The target is the Stress-response A/B barrel domain-containing protein.

Target sequence: MMIARWSIEAKFGHKPEVVAEMQRWLREIGSQVGWTPERVRLLNGSIGARESTIQSEVEIADLAELDAVWRKLGSLDAHAAWSRALEPHVVSGTQRWDIFRVIG

Starting nanobody, numbered sequentially rather than by an antibody scheme: QVQLVESGGGLVQPGGSLRLSCAASGSLDFNYIMGWYRQAPGKQRELVAHIFGLGSTKYADSVKGRFTISRDNAKNTVYLQMNSLKPEDTAVYYCNEAEPGYFDPYDYDEDRIKSWGQGTQVTVSS

Here is the predicted structure of the unmutated complex.
Amino acid sequence: MMIARWSIEAKFGHKPEVVAEMQRWLREIGSQVGWTPERVRLLNGSIGARESTIQSEVEIADLAELDAVWRKLGSLDAHAAWSRALEPHVVSGTQRWDIFRVIG
Amino acid sequence: QVQLVESGGGLVQPGGSLRLSCAASGSLDFNYIMGWYRQAPGKQRELVAHIFGLGSTKYADSVKGRFTISRDNAKNTVYLQMNSLKPEDTAVYYCNEAEPGYFDPYDYDEDRIKSWGQGTQVTVSS
Repeated sequence: MMIARWSIEAKFGHKPEVVAEMQRWLREIGSQVGWTPERVRLLNGSIGARESTIQSEVEIADLAELDAVWRKLGSLDAHAAWSRALEPHVVSGTQRWDIFRVIG
Repeated sequence: QVQLVESGGGLVQPGGSLRLSCAASGSLDFNYIMGWYRQAPGKQRELVAHIFGLGSTKYADSVKGRFTISRDNAKNTVYLQMNSLKPEDTAVYYCNEAEPGYFDPYDYDEDRIKSWGQGTQVTVSS
């Protein structure tokens, strides 16, 4: 069992747009790859973590699930369009995945 | 920020082999996409190969079966093994590092290349 966490930094003043786009991704694209709203947790920094930080967190069975999702996203025009819509609102280069093993 | 330094270029006869290395000044993150481009005199720069963090690779059709890209994260180095070299492979070869796409780290886009190496010359002639 693993946790896949995606992180991105919103540009100053653009957090509402980033949050809205992440929520839209879950409704419209996540269902096509099995990452539905009940599986995915969206987080925003509050105290200690920066308020500009938006994260998506999902429990996955293994890296094979993750690889399959990533390959599927590449075939979805809706995902490409979403990516272009998100780009103006985020700080380039801050997007990253971190993968964790569950130990407890 | 990350500096990339290519080495291993040179003069080789047709049918020969060369191994290019691209050393990074910092840690290679599995999120980033590493690649090789080449530019022959009078031509536009073209993609040769790229490698994703989980190890999958893609190649230009002109080099498939002859070239192999690989990465060694412990050494912060990317390699391009070039076999069965042809005169058409003569070019300056550039290593690069690209930011991943959003949510999809397999989304390669040359507009997201943030770092280029200085280039290393490969010349294939008899």

All structures and binding changes described here are computed predictions, not experimental observations.

## Mutant 1: Y102F and F103P

Both swaps fall in CDR3 of the starting design, our first template. Binder Tyr102 lies against target Trp6, Ile8, Leu86, Glu87, Val90 and Gln95, while Phe103 occupies a pocket lined by target Trp6, Trp25, Trp35, Trp82 and Trp97. Relative to the template, the pair is predicted to be highly detrimental to binding.

Pro103 loses the tryptophan contacts, and Phe102 retains only part of the tyrosine's packing. Proline is probably too small for the pocket, though the two effects cannot be separated.

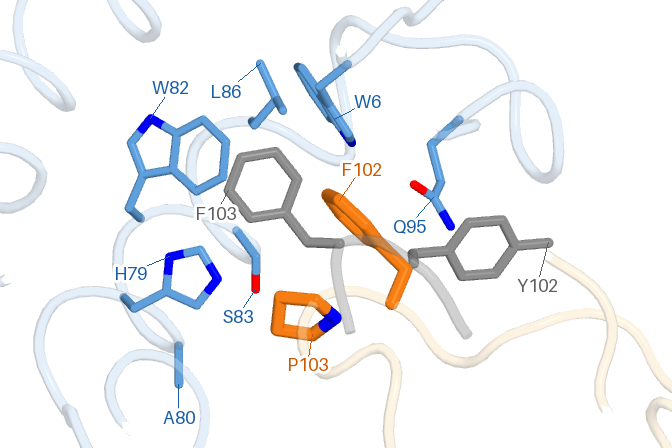
Y102F and F103P near target Trp6, His79 and Trp82, with the old binder overlaid on the new pose (old side chains gray, new orange, target blue). Here and below, any dashes link polar atoms that lie close in one sampled model; the text follows the consensus of the predictions, so the two can differ.

## Mutant 2: N31G and F103A

In CDR1, binder Asn31 touches target Arg96 and Trp97 and hydrogen-bonds to the latter's backbone. Phe103 fills the tryptophan pocket. Carrying N31G and F103A, the binder is expected to bind far worse than the template.

The mutant cannot be placed reliably on the target. Losing a buried ring is a plausible cause, but the glycine may contribute.

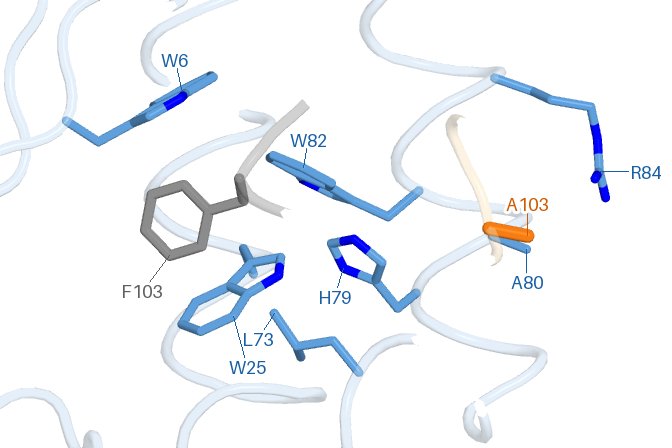
F103A laid onto the template's pose, near target Trp6, Trp25 and Trp82.

## Mutant 3: Y102L and D104N

The binder is changed by Y102L and D104N. Tyr102 rests on the target patch around Trp6, Leu86 and Val90, and Asp104 touches target Leu73 and His79. What follows is a predicted enhancement of binding, and this mutant becomes the template.

Leu102 keeps most of the patch, so a ring seems unnecessary there. Asn104 adds packing on target Trp70 and a hydrogen bond to its backbone. An amide can donate such a bond and is easier to bury than a carboxylate, which may explain the gain, although neither swap is tested alone.

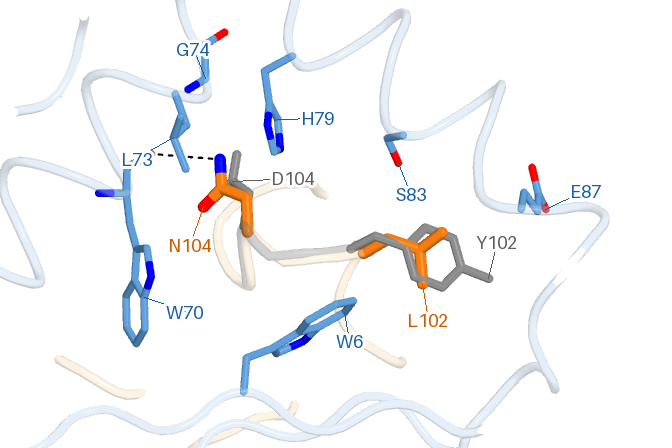
Y102L and D104N with target Trp6, Trp70, Leu73 and His79.

## Mutant 4: L102M

Binder Leu102 contacts target Trp6, Leu86, Glu87, Val90 and Gln95. In modelled binding, L102M puts the binder on par with the template, so leucine stays.

Methionine keeps those partners, reaches target Ser83 and forms a backbone hydrogen bond to target His79. The patch appears to accept either nonpolar chain, and extra contacts need not bring a benefit.

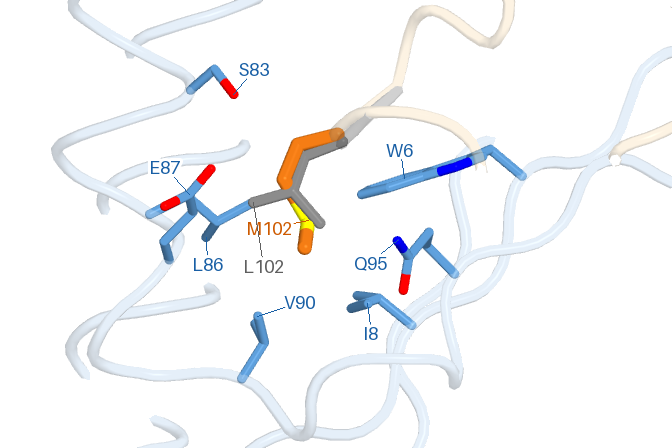
L102M among target Trp6, Ser83, Leu86 and Val90.

## Mutant 5: S56R

Binder Ser56, in CDR2, hydrogen-bonds to Arg71 on a target helix. What S56R does to predicted binding is strengthen it, and the swap joins the template.

Arg56 lies against Arg71 in place of the hydrogen bond. Both are positive, but arginines can stack, and the added packing may outweigh the repulsion.

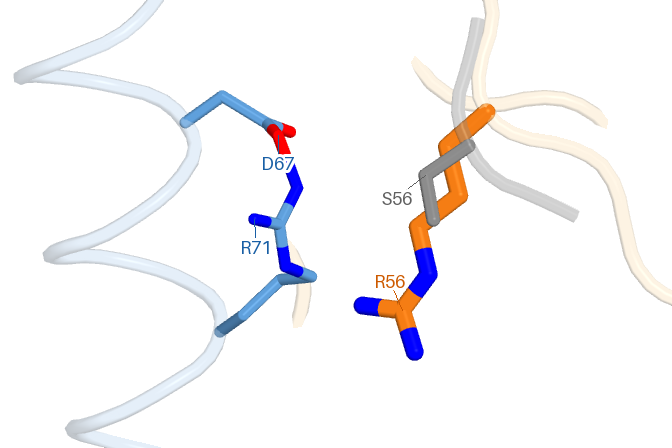
S56R beside target Asp67 and Arg71.

## Mutant 6: G101S and Y106K

Binder Gly101 only grazes target Gln95. Tyr106 lies along target Asp67, Trp70 and Arg71 and hydrogen-bonds to Asp67. Compared with the template, G101S with Y106K is computed to be very harmful to binding.

No dependable bound structure emerges. Lysine lacks the flat ring and would bring positive charge near Arg71, while serine may restrict the loop. Either could be responsible.

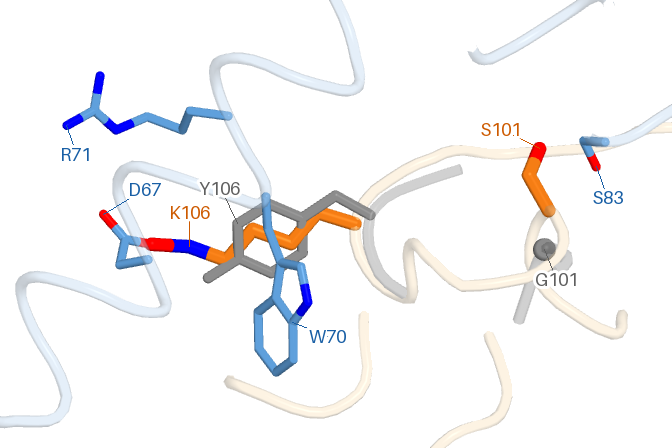
G101S and Y106K with target Asp67, Trp70, Arg71 and Ser83.

## Mutant 7: F103E

Binder Phe103 now touches target Leu73 and His79 as well as the pocket's tryptophans. With F103E, the binder is predicted to bind much more weakly than the template.

Glu103 still reaches target Trp6, Trp25, Trp82 and Trp97, but loses Trp35, Leu73 and His79. This single swap shows that the position matters. The likely cost is stripping water from a charge in a largely nonpolar pocket, on top of losing the ring.

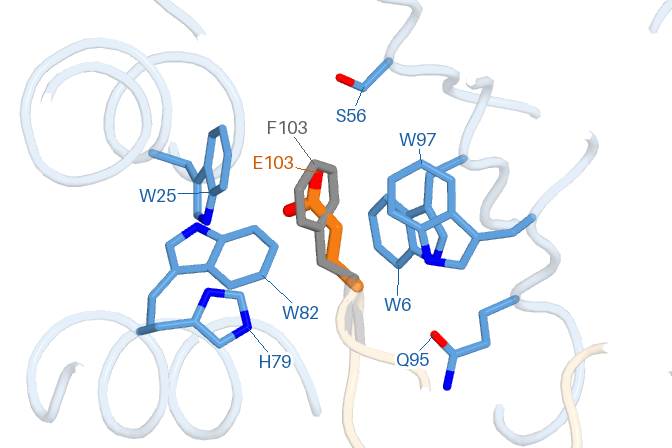
F103E among target Trp6, Trp25, Trp82 and Trp97.

## Mutant 8: D29S

The swap D29S removes a CDR1 aspartate that forms a salt bridge with target Arg96. The computed result is no net effect on binding, and the template keeps Asp29.

Ser29 makes no lasting contact with the target. The bridge seems to be worth little, perhaps because water competes for both charges.

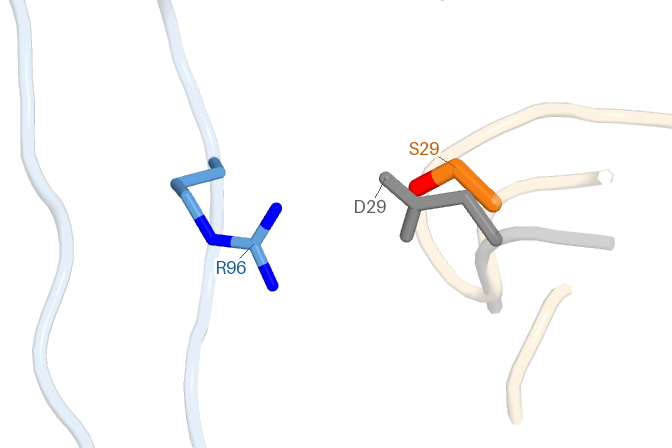
D29S near target Arg96.

## Mutant 9: L54I and Y106F

Binder Leu54, in CDR2, rests on target Leu63, Asp67 and Trp70, and Tyr106 hydrogen-bonds to that same Asp67. In expected binding, L54I and Y106F make the binder far inferior to the template.

Ile54 touches only Trp70. Phe106 preserves the ring's packing but has no hydroxyl to offer Asp67. Both swaps give up contact with this helical surface, and their shares of the loss are unknown.

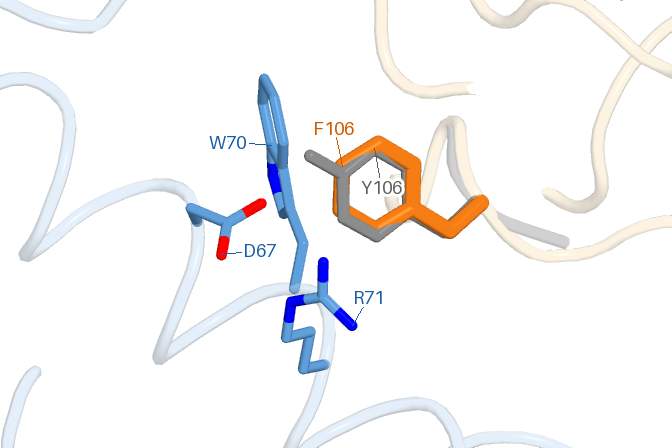
Y106F against target Asp67, Trp70 and Arg71.

## Mutant 10: D29W and N104Y

Binder Asp29 pairs with target Arg96, while Asn104 sits against target Trp70 and Leu73 and bonds to the Trp70 backbone. The modelled effect of D29W and N104Y is to weaken binding greatly.

Trp29 leans on Arg96. Tyr104 contacts target Trp70, Gly74 and His79, without the hydrogen bond or the Leu73 contact. Since D29S suggests the salt bridge is dispensable, N104Y is the likelier cause, though a bulky tryptophan may carry its own cost.

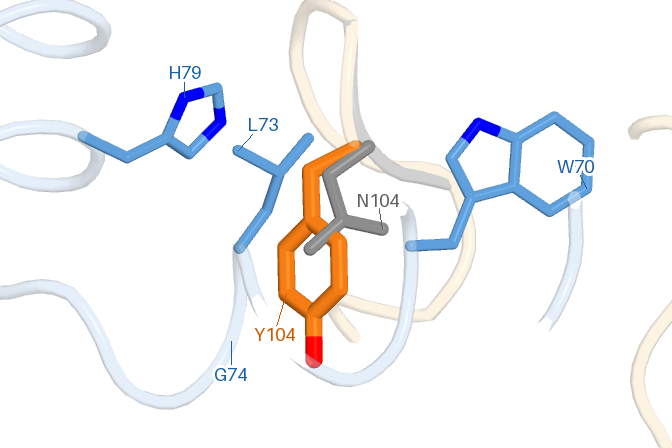
N104Y with target Trp70, Leu73, Gly74 and His79.

## Mutant 11: D29N and Y106H

These swaps alter the binder's salt bridge to target Arg96 and its ring on target Asp67, Trp70 and Arg71. Together they are predicted to be strongly detrimental relative to the template.

Asn29 hardly reaches Arg96. His106 still hydrogen-bonds to Asp67 but packs only on Trp70. The smaller ring may cover too little of the helix, but D29N cannot be ruled out.

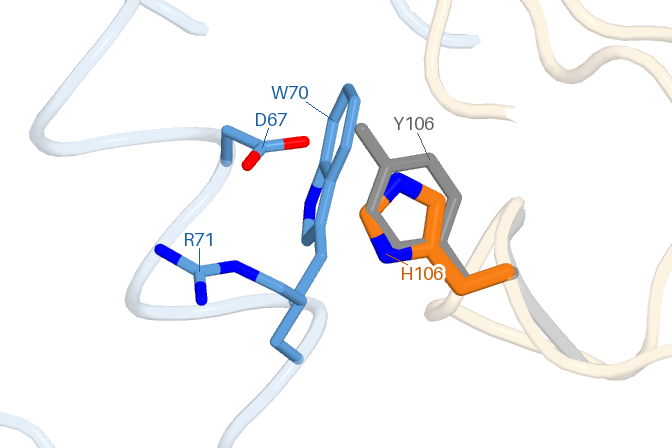
Y106H beside target Asp67, Trp70 and Arg71.

## Mutant 12: E99L

Binder Glu99, in CDR3, hydrogen-bonds to the backbone of Gly93 in a target loop. Carrying E99L, the binder is expected to bind like the template, which stays unchanged.

Leu99 rests against Gly93 instead. Nonpolar contact apparently makes up for the bond, or neither contributes much.

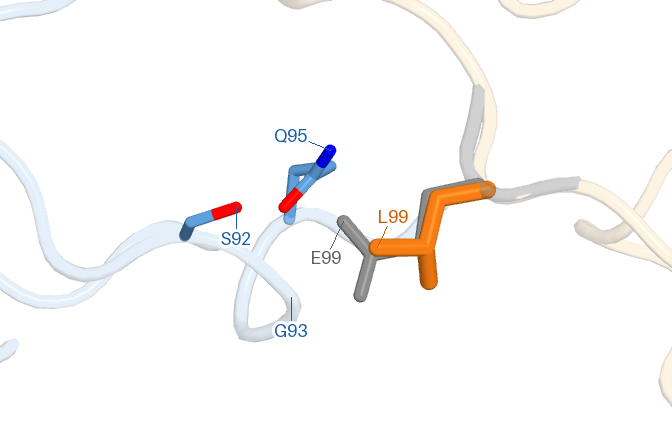
E99L near target Ser92, Gly93 and Gln95.

## Mutant 13: N31Y and D111S

The binder receives N31Y and D111S. Asn31 touches Arg96 and Trp97 on a target strand and bonds to the Trp97 backbone, whereas binder Asp111 has no persistent target contact. The prediction is enhanced binding, and both swaps enter the template.

Tyr31 keeps the packing and hydrogen-bonds to the backbone of target Gln95 instead. Binder Phe30 leaves target Trp70, and Phe103 loses its backbone bond to Trp97. The broad ring may cover the strand better, though Ser111, still without a steady partner, could help indirectly by removing a charge.

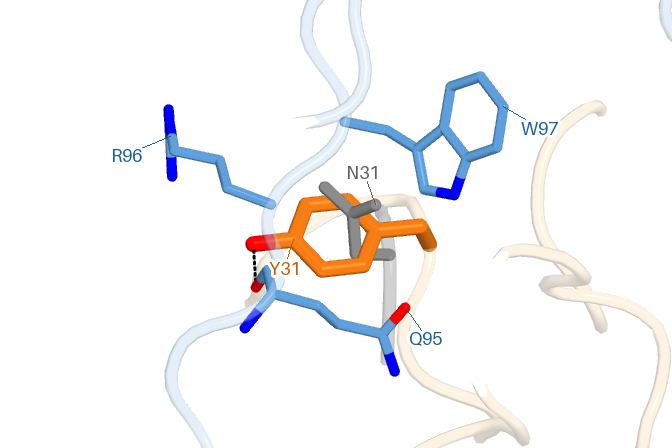
N31Y along target Gln95, Arg96 and Trp97.

## Mutant 14: L54H and Y106F

Binder Leu54 now contacts target Leu63, Leu66, Asp67 and Trp70, and Tyr106 retains its bond to Asp67. In computed binding, L54H and Y106F leave the binder greatly inferior to the template.

His54 finds no stable partner, Phe106 touches only Trp70, and binder Asp29 and Phe30 lose contacts too. A polar histidine probably suits the leucine patch poorly. Both mutants containing Y106F fare badly, which suggests that the hydroxyl matters, but both also change Leu54.

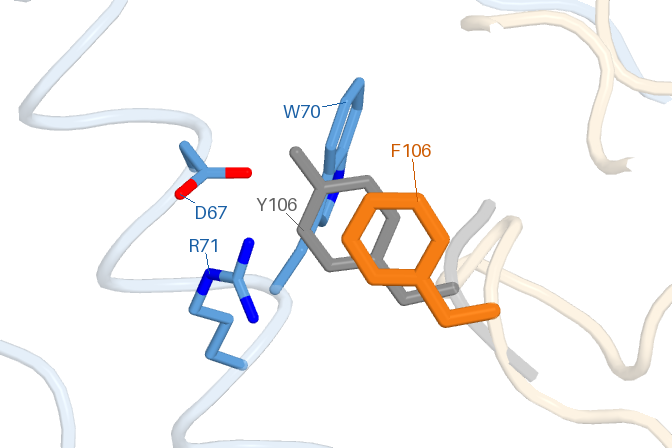
Y106F with target Asp67, Trp70 and Arg71.

## Mutant 15: L102K and N104G

Binder Leu102 covers target Trp6, Leu86, Glu87 and Val90, and Asn104 holds target Trp70 and Leu73. What L102K and N104G do to predicted binding is weaken it sharply.

Lys102 gives up the patch, making only a backbone bond to target Ser83, and Gly104 just brushes target His79. Binder Glu99, Pro100 and Gly101 also lose hydrogen bonds. Added charge and flexibility may together unseat the loop.

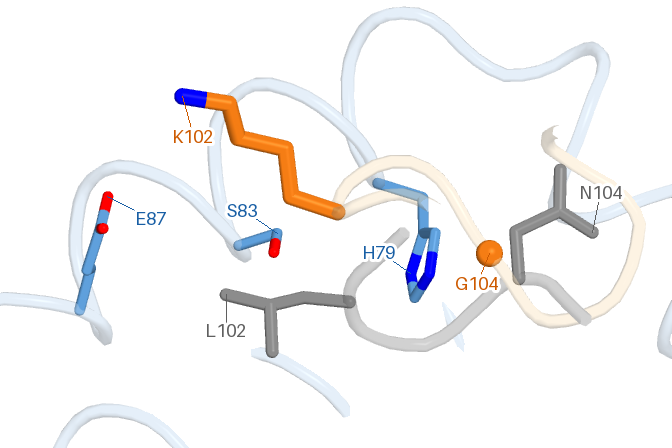
L102K and N104G near target His79, Ser83 and Glu87, with the old binder overlaid on the new pose.

## Mutant 16: F103V and N104A

Both swaps shorten binder side chains: Phe103 in the tryptophan pocket and Asn104 against target Trp70 and Leu73. Relative to the template, they are expected to be severely detrimental to binding.

Val103 no longer reaches target Trp25, Trp35 or Leu73, and Ala104 loses the Trp70 hydrogen bond. Nonpolar character without sufficient size may not satisfy the pocket, although the alanine could account for part of the drop.

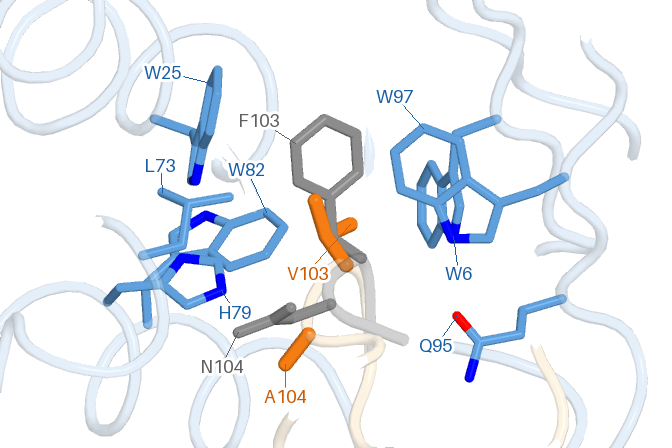
F103V and N104A with target Trp6, Trp25, Leu73 and Trp97.

## Mutant 17: Y106H

Binder Tyr106 lies on target Asp67, Trp70 and Arg71 and bonds to Asp67. Carrying Y106H alone, the binder is predicted to bind worse than the template.

His106 keeps the hydrogen bond and touches Trp70 and Arg71, but no longer packs against Asp67. Binder Asn104 also loses target Leu73. The bond alone thus seems insufficient, and tyrosine's larger ring probably matters too.

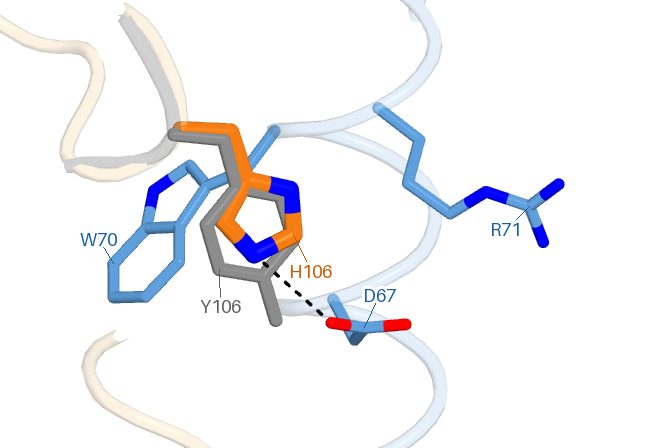
Y106H against target Asp67, Trp70 and Arg71.

## Mutant 18: F103Y

The binder is changed by F103Y, adding a hydroxyl to the ring that touches the target's pocket tryptophans, Leu73 and His79. No net effect on modelled binding follows, so phenylalanine stays.

Tyr103 keeps the tryptophan contacts, loses Leu73 and hydrogen-bonds to the target's Ser56. That bond may just repay the cost of burying a polar group.

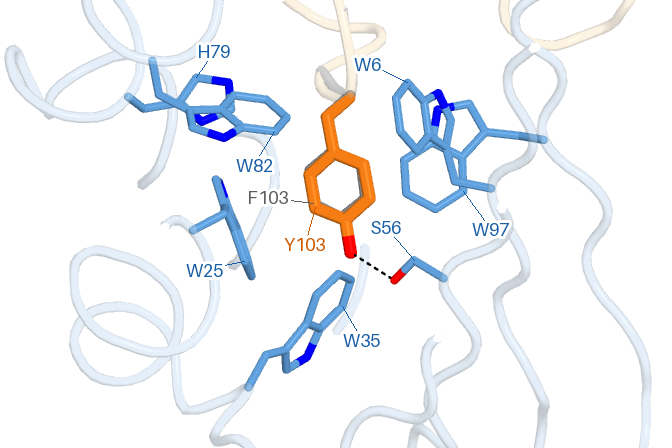
F103Y among target Trp6, Trp25, Trp35, Ser56 and Trp97.

## What this target wants

The best design overall is mutant 13, which carries N31Y, S56R, Y102L, D104N and D111S. It is predicted to bind far better than the starting nanobody, with a confidently modelled interface.

Final sequence: QVQLVESGGGLVQPGGSLRLSCAASGSLDFYYIMGWYRQAPGKQRELVAHIFGLGRTKYADSVKGRFTISRDNAKNTVYLQMNSLKPEDTAVYYCNEAEPGLFNPYDYDESRIKSWGQGTQVTVSS

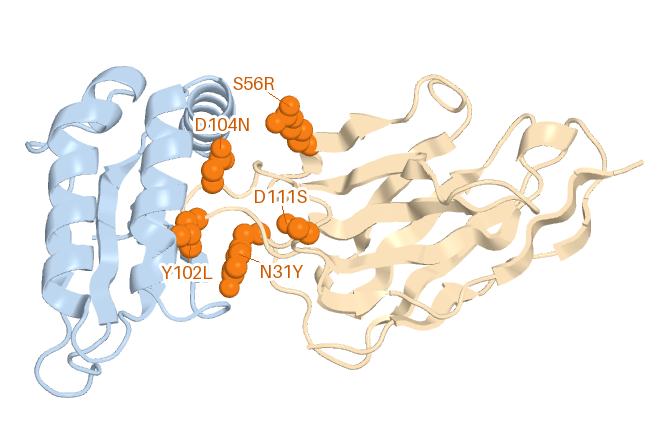
The whole final complex, with the target pale blue, the binder pale orange and side chains that differ from the start as orange spheres.

The predictions favor an interface built around the binder's CDR3. Position 103 calls for an aromatic ring, phenylalanine or tyrosine, in the tryptophan pocket. Beside it, leucine or methionine suits 102, and asparagine at 104 can bond to the backbone of target Trp70. Tyrosine at 106 offers both broad packing and a hydrogen bond to target Asp67.

Around this core, the predictions favor binder Arg56 and Leu54 against the target's helical surface and Tyr31 against its strand. The evidence for positions 31, 54 and 104 comes only from paired swaps. Binder positions 29 and 99 appear more forgiving, accepting serine and leucine respectively.

The clearest things to avoid are a negative charge at 103 and histidine at 106. The paired swaps also caution against shrinking 103, putting lysine at 102 or 106, removing the hydroxyl at 106, replacing Leu54, and making 104 either tiny or bulky.